The target is a cold shock domain-containing protein from Fibrobacter sp.

Target sequence: MPSGRVRFFNDIIGSGFIESECEPGVIRFSYRDISKTGYRIVNEGQRVAFKLLRTERGPVAVEIIPEADQQ

Starting nanobody, numbered sequentially along the chain: QVQLQESGGGLVQAGGSLRLSCAASGRLSSFHLVGWYRQAPGKERELVATIDNRGKTFYADSVRGRFTIARDNAKNTVYLQMNSLNPEDTAVYYCNAVTVNRRTGEEYDYWGQGTQVTVSS

All structures and effects described here are computational predictions, not measurements.

Trial 1 pairs Arg102→Tyr with Glu107→Trp, both in the binder's CDR3, and a quick pass predicts weaker binding. Position 102 only grazes the target's Ile12 with either residue. Trp107 lies against the target's Ser15 and Ser30 but gives up the glutamate's hydrogen bond to Ser15, and the binder's Asn53 loses its bond to the target's Asn10. Added bulk may be poor compensation for those bonds. The starting design remains the running best.

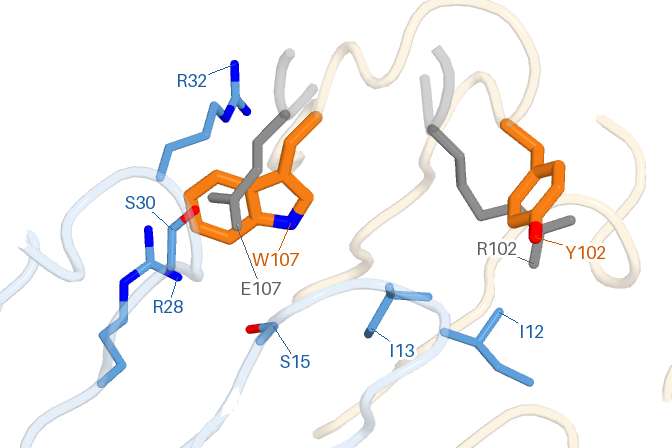
Glu107→Trp and Arg102→Tyr near the target's Ile12, Ser15 and Ser30, with old side chains gray, new ones orange and target residues blue. Here and below, any dashes link polar atoms that lie close in one sampled model; the text counts only contacts that most of the models share.

Trial 2 makes Val98→Gln and Val100→Gly in CDR3, and modelled binding moves upward. Gln98 hydrogen-bonds to the target's Ser15, which a valine side chain cannot do, while Gly100 gives up most contact with the target's Ile13. The binder's Arg102 now settles against the target's Tyr31 and Tyr39 and forms a backbone-to-backbone hydrogen bond with Ile12. Glycine's flexibility may allow this, though the credit cannot be divided. Both mutations are carried forward.

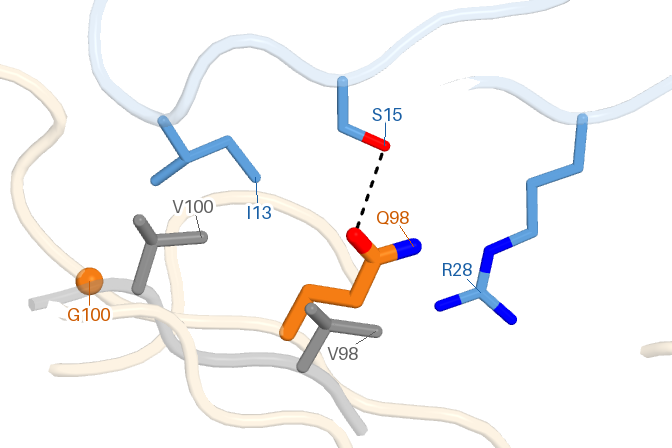
Val98→Gln and Val100→Gly beside the target's Ile13, Ser15 and Arg28.

With Arg102→Lys and Gly105→Arg in trial 3, the predicted complex seems about as tightly bound as the running best. Lys102 keeps the backbone bond to the target's Ile12 and the contact with Tyr31, though not those with Tyr39 and Arg40. Position 105 still bonds to the target's Arg32 through its backbone. Such bonds need no particular side chain, which may explain the tolerance. Neither mutation is kept.

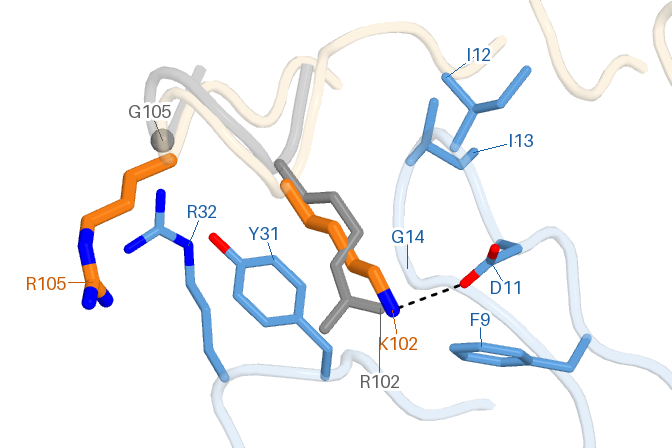
Arg102→Lys and Gly105→Arg near the target's Ile12, Tyr31 and Arg32.

Trial 4 combines Leu33→Tyr in CDR1 with Asp109→Gln in CDR3, and predicted binding suffers badly. Tyr33 extends beyond the target's Phe8 to Asn10, Ile13 and Phe17, but the binder's Asp52 loses hold of Phe8 and Asn10, suggesting crowding. Neutral Gln109 also forfeits the salt bridge to the target's Arg28. Either loss could outweigh the extra contacts, and both mutations are dropped.

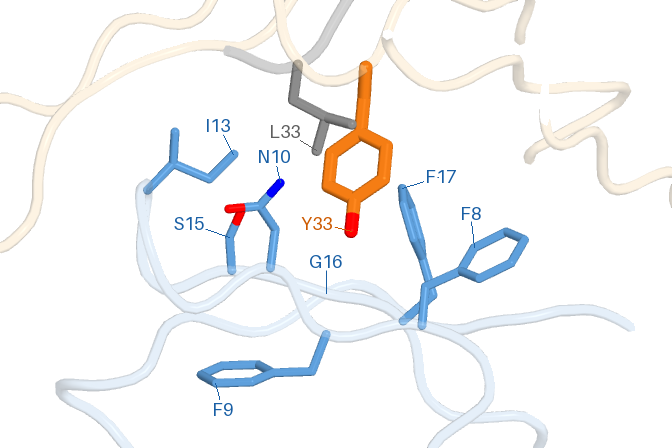
Leu33→Tyr among the target's Phe8, Asn10, Ile13 and Phe17.

Trial 5 makes Val34→Ala in CDR1 and Phe58→Leu in CDR2, and by the model, binding improves. Position 34 has no consistent target contact either way. Leu58 keeps the phenylalanine's contacts with the target's Arg7, Phe8 and Val26 and adds Phe17, while the binder's Lys56 gains a hydrogen bond to the target's Phe9 backbone. A branched side chain may nestle better into this largely hydrophobic patch, although Ala34 could act indirectly. Both join the running best.

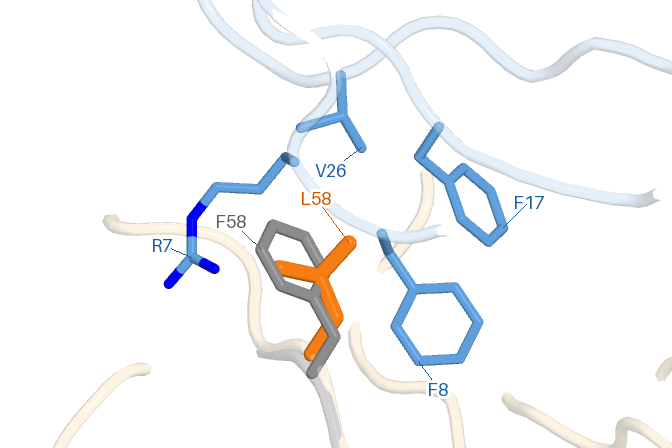
Phe58→Leu against the target's Arg7, Phe8, Phe17 and Val26.

With Asn101→Ser and Arg102→His in trial 6, the modelled complex seems no tighter or looser. Position 101 stays at the fringe of the interface. His102 retains the backbone bond to the target's Ile12 and contact with Tyr31 and Tyr39, trading hydrogen bonds to Tyr39 and the Arg40 backbone for one to the Asp11 backbone. The exchange appears even, and the running best stands.

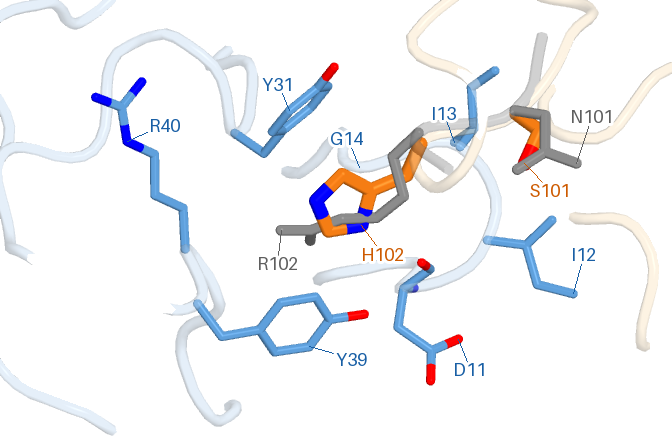
Arg102→His and Asn101→Ser near the target's Asp11, Ile12, Tyr31 and Tyr39.

Trial 7 tests His32→Phe and Leu33→Arg in CDR1, and the prediction is far weaker binding. Phe32 largely loses the histidine's contacts with the target's Ile12 and Ile13. Arg33 hydrogen-bonds to the target's Ser15 but puts a charge beside Phe8 and Phe17, and the binder's Leu58 slips off Phe8 and Val26. As with tyrosine, a larger residue at 33 may disturb its neighbours. Neither is kept.

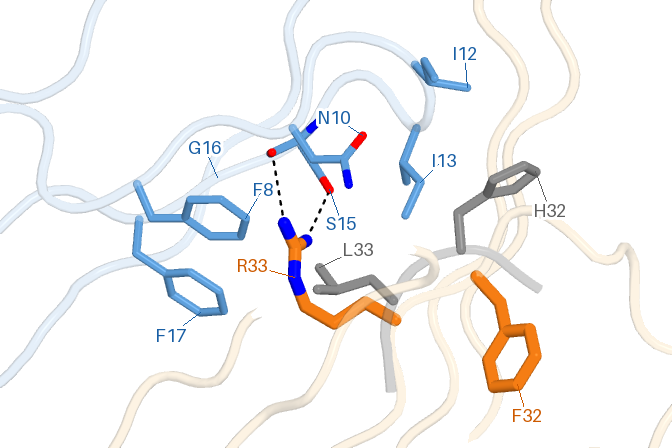
Leu33→Arg and His32→Phe near the target's Phe8, Ile13, Ser15 and Phe17.

Trial 8 makes Phe31→Ile and His32→Asn, also in CDR1, and computed binding rises. Position 31 stays clear of the target, and Asn32 touches the target's Ile12 but no longer Ile13. Elsewhere, the binder's Thr50 gains contact with the target's Phe8, and its Glu107 shifts a hydrogen bond from the target's Ser30 to Tyr31. The mutated residues' own contacts do not explain the gain, so it may be indirect. Both are carried forward.

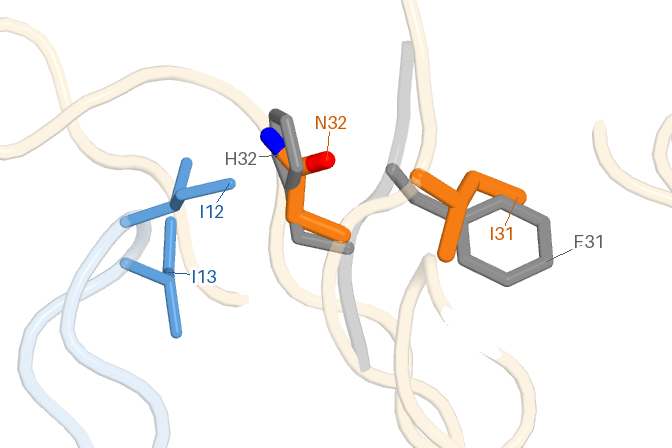
His32→Asn and Phe31→Ile with the target's Ile12 and Ile13.

With Thr50→Val in CDR2 and Asn101→Ser in trial 9, predicted binding is essentially level. Valine has nearly threonine's shape and meets the same target rings, Phe8 and Phe17, so the hydroxyl seems dispensable. Ser101 rests against the target's Ile12, while the binder's Leu33 and Leu58 lose a little contact. The running best is unchanged.

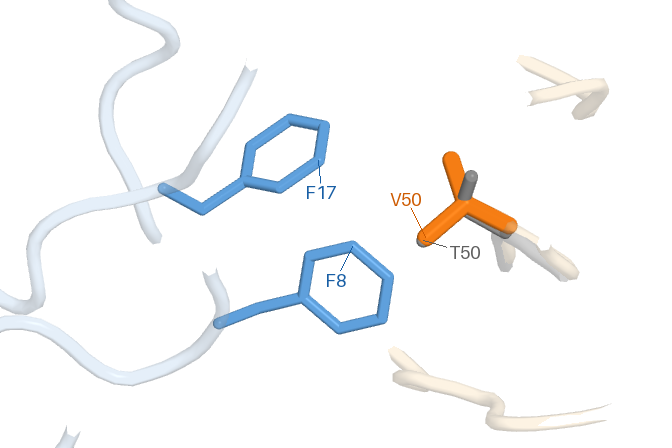
Thr50→Val against the target's Phe8 and Phe17.

Trial 10 pairs Leu58→Met with Gly105→Asp, which seems to hurt binding in the model. Met58 touches the same target residues as leucine, and Asp105 adds a salt bridge to the target's Arg32 and a hydrogen bond to Tyr31. However, the binder's Glu107 loses its own bond to Tyr31, and its Lys56 loses the bond to the target's Phe9 backbone. New contacts may simply displace old ones, though the cause is unclear. Both are dropped.

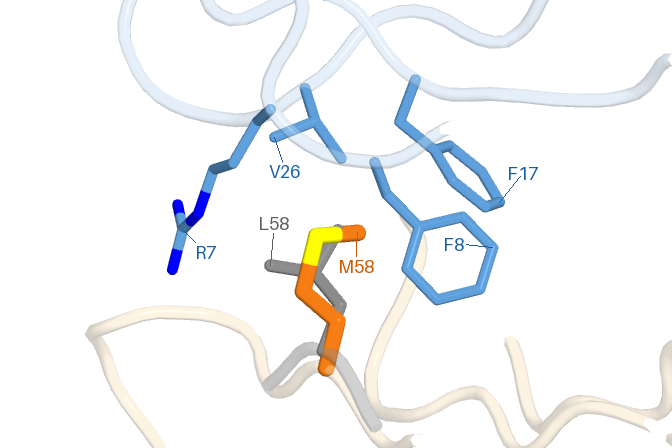
Leu58→Met against the target's Arg7, Phe8, Phe17 and Val26.

Trial 11 makes Asp52→Asn in CDR2 and Gln98→Glu, and modelled binding moves downward. Glu98 keeps its bond to the target's Ser15 and adds a salt bridge to Arg28. Asn52, however, only brushes the target's Phe8 and Asn10, and the hydrogen bonds from binder residues 52, 53 and 56 disappear. The carboxylate at 52 may organize this polar network in a way an amide cannot. Neither is kept.

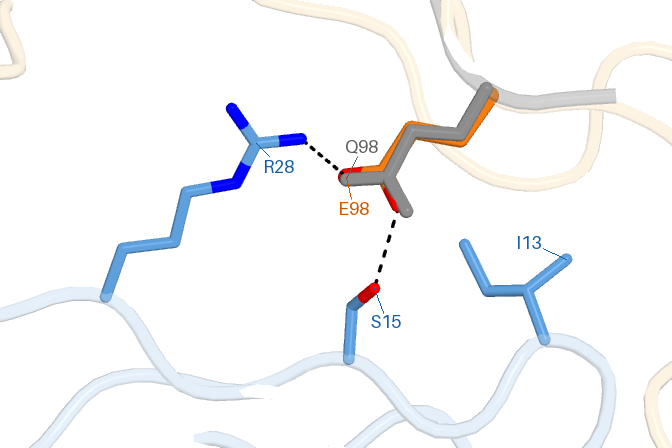
Gln98→Glu beside the target's Ile13, Ser15 and Arg28.

With Leu58→Ala and Arg102→Tyr in trial 12, the predicted complex is much more loosely bound. Ala58 reaches only the target's Phe8, leaving Arg7, Phe17 and Val26. Tyr102 keeps the backbone bond to the target's Ile12 but loses the Tyr39 contact, the bond to the Arg40 backbone and the salt bridge that arginine makes with Asp11 in the running best. Two separate patches are thinned at once, and both mutations are discarded.

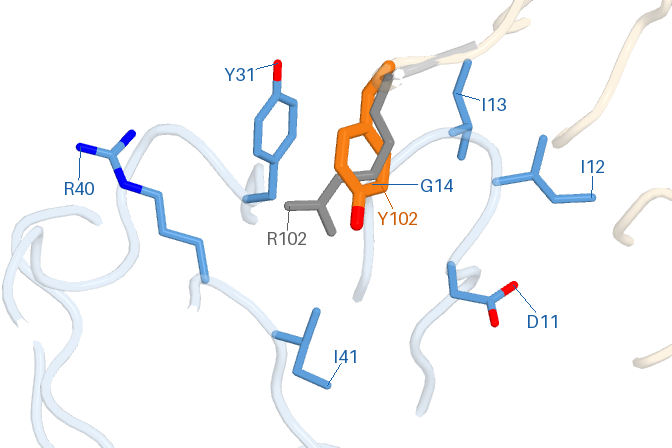
Arg102→Tyr near the target's Asp11, Ile12, Tyr31 and Arg40.

Trial 13 reverses two charges with Asp52→Lys and Asp109→Lys, and predicted binding falls sharply. The model cannot place this binder reliably, so its contacts are unknown. The aspartates had bonded to the target's Asn10 and Arg28, respectively. Lysine cannot accept a hydrogen bond as Asp52 can, and at 109 it would plausibly repel Arg28. Both aspartates stay.

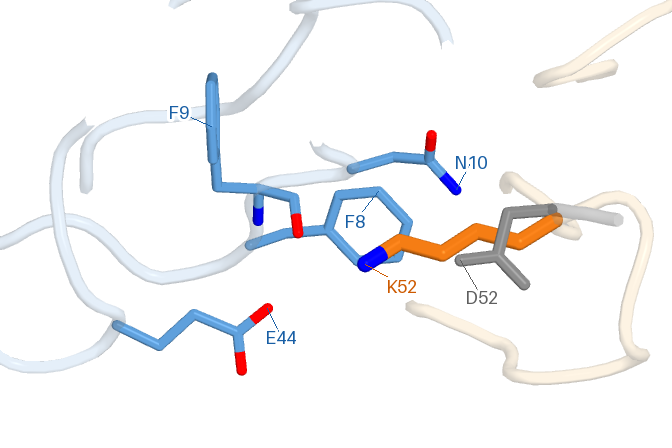
Asp52→Lys, laid onto the earlier design's pose, near the target's Phe8, Asn10 and Glu44.

Trial 14 makes Leu58→Tyr and Arg102→Phe, and computed binding drops far below the running best. Tyr58 touches the target's Arg7 and Val26 but loses Phe8 and Phe17, suggesting that a large ring fits less well than leucine. Phe102 spreads along the target's Asp11 to Gly14, yet cannot supply arginine's salt bridge or its bond to the Arg40 backbone. Neither is kept.

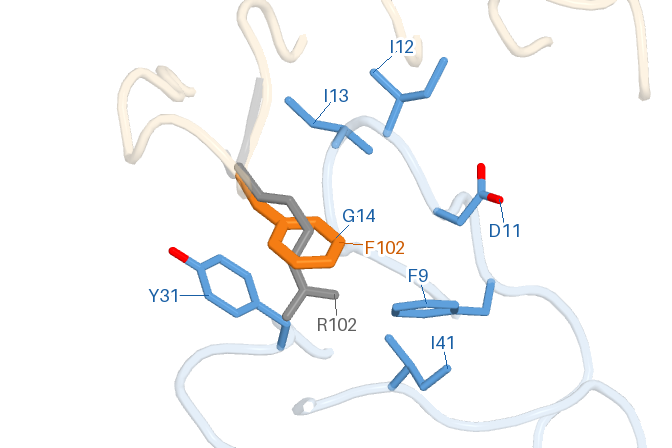
Arg102→Phe near the target's Asp11, Ile12, Ile13, Gly14 and Tyr31.

With Lys56→Asn in CDR2 and Arg102→Trp in trial 15, the modelled complex seems looser. Asn56, shorter and uncharged, loses the salt bridge to the target's Glu44, the bond to the Phe9 backbone and most contact with Phe8. Trp102 bonds to the target's backbone at Asp11 and Ile12 much as histidine did, but misses Tyr39. Either change could be responsible, and the running best stands.

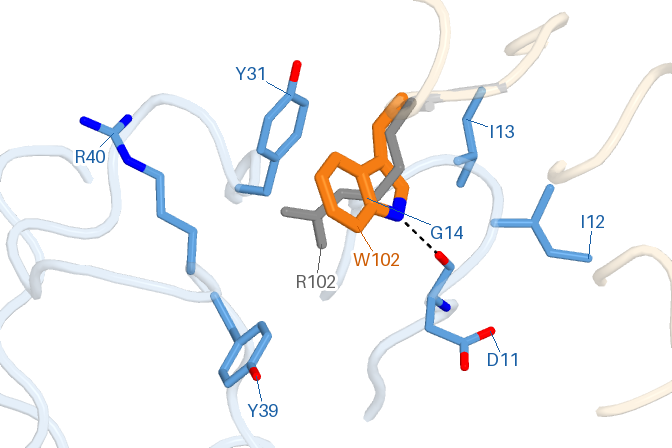
Arg102→Trp near the target's Asp11, Ile12, Tyr31 and Tyr39.

Trial 16 combines Gly100→Phe with Arg102→Ile, and the model expects weaker binding. Phe100 gains contact with the target's Ile13, but Ile102 makes no lasting contact at all, losing even the backbone bond to Ile12. A bulky residue at 100 may keep the loop from settling, as valine perhaps did, or isoleucine may fit poorly itself. Both are dropped.

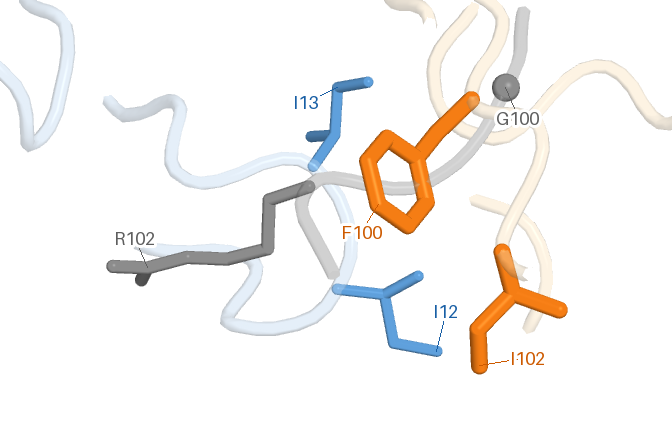
Arg102→Ile and Gly100→Phe near the target's Ile12 and Ile13, with the old binder laid onto the new pose.

Trial 17 makes Leu33→Tyr and Gly100→Asp, and predicted binding moves steeply downward. Tyr33 touches the target's Ile13 and Phe17 but loses Phe8, as does the binder's Thr50. Asp100 brings a charge near the target's hydrophobic Ile13 with no evident partner. Every replacement of Leu33 has come with a large drop, though always alongside another mutation. Neither change is kept.

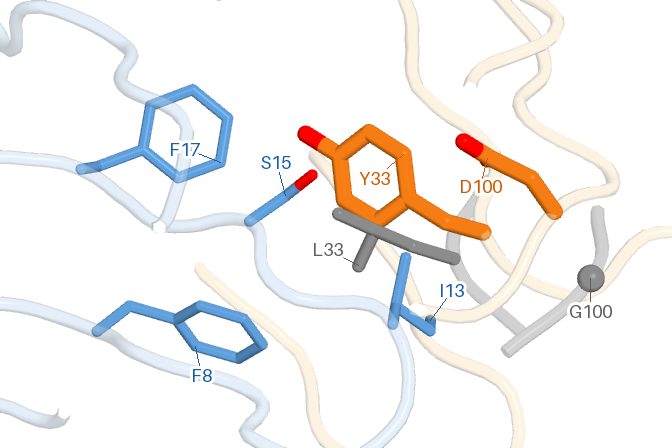
Leu33→Tyr and Gly100→Asp near the target's Phe8, Ile13 and Phe17.

With Asp52→Gly and Leu58→Ala in trial 18, the predicted complex is more loosely bound. Gly52 loses the hydrogen bond to the target's Asn10 and the contact with Phe8, and Ala58 again reaches only Phe8. New hydrogen bonds, from the binder's Tyr59 backbone to the target's Arg7 and from its Gln98 to the target's Arg28, apparently do not compensate. Both mutations are dropped.

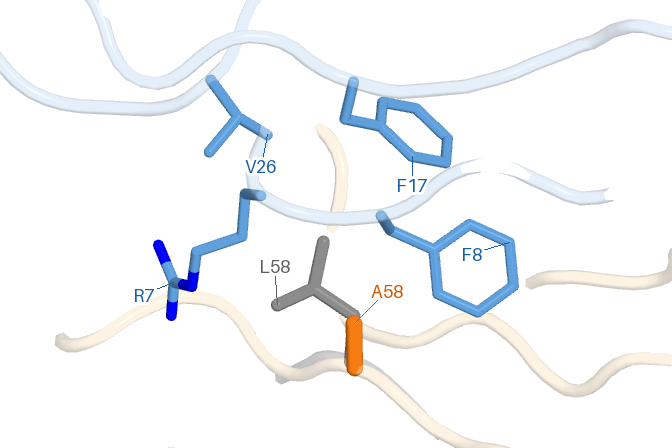
Leu58→Ala with the target's Arg7, Phe8, Phe17 and Val26.

The best design overall comes from trial 8 and carries Phe31→Ile, His32→Asn, Val34→Ala, Phe58→Leu, Val98→Gln and Val100→Gly. It is predicted to bind far better than the starting nanobody, with a confidently modelled interface.

Final sequence: QVQLQESGGGLVQAGGSLRLSCAASGRLSSINLAGWYRQAPGKERELVATIDNRGKTLYADSVRGRFTIARDNAKNTVYLQMNSLNPEDTAVYYCNAQTGNRRTGEEYDYWGQGTQVTVSS

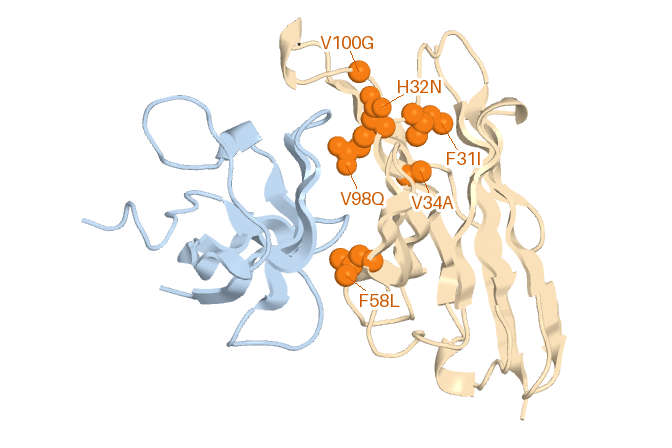
The final complex, with the target pale blue, the binder pale orange and the side chains that differ from the start as orange spheres.

Because every trial changes two residues, lessons about single positions remain inferences. The predictions favor covering the target's Phe8, Phe17 and Val26 with moderately sized side chains: leucine at binder positions 33 and 58, the framework's Leu47, and threonine or valine at 50. Around that core they favor specific polar partners: the binder's Asp52 and Asn53 for the target's Asn10, Lys56 for its Glu44 and Phe9 backbone, Gln98 for Ser15, and Asp109 for Arg28.

In CDR3 they favor glycine at 100 and a residue at 102 that lies against the target's Tyr31 while bonding to the Ile12 backbone. Arginine serves there, and lysine and histidine appear tolerated. They disfavor enlarging Leu33, replacing Leu58 with alanine or a ring, putting large hydrophobic residues at 102, and removing or reversing the charges at 52, 56 and 109. An added contact is worth little in these predictions if established ones are lost along with it.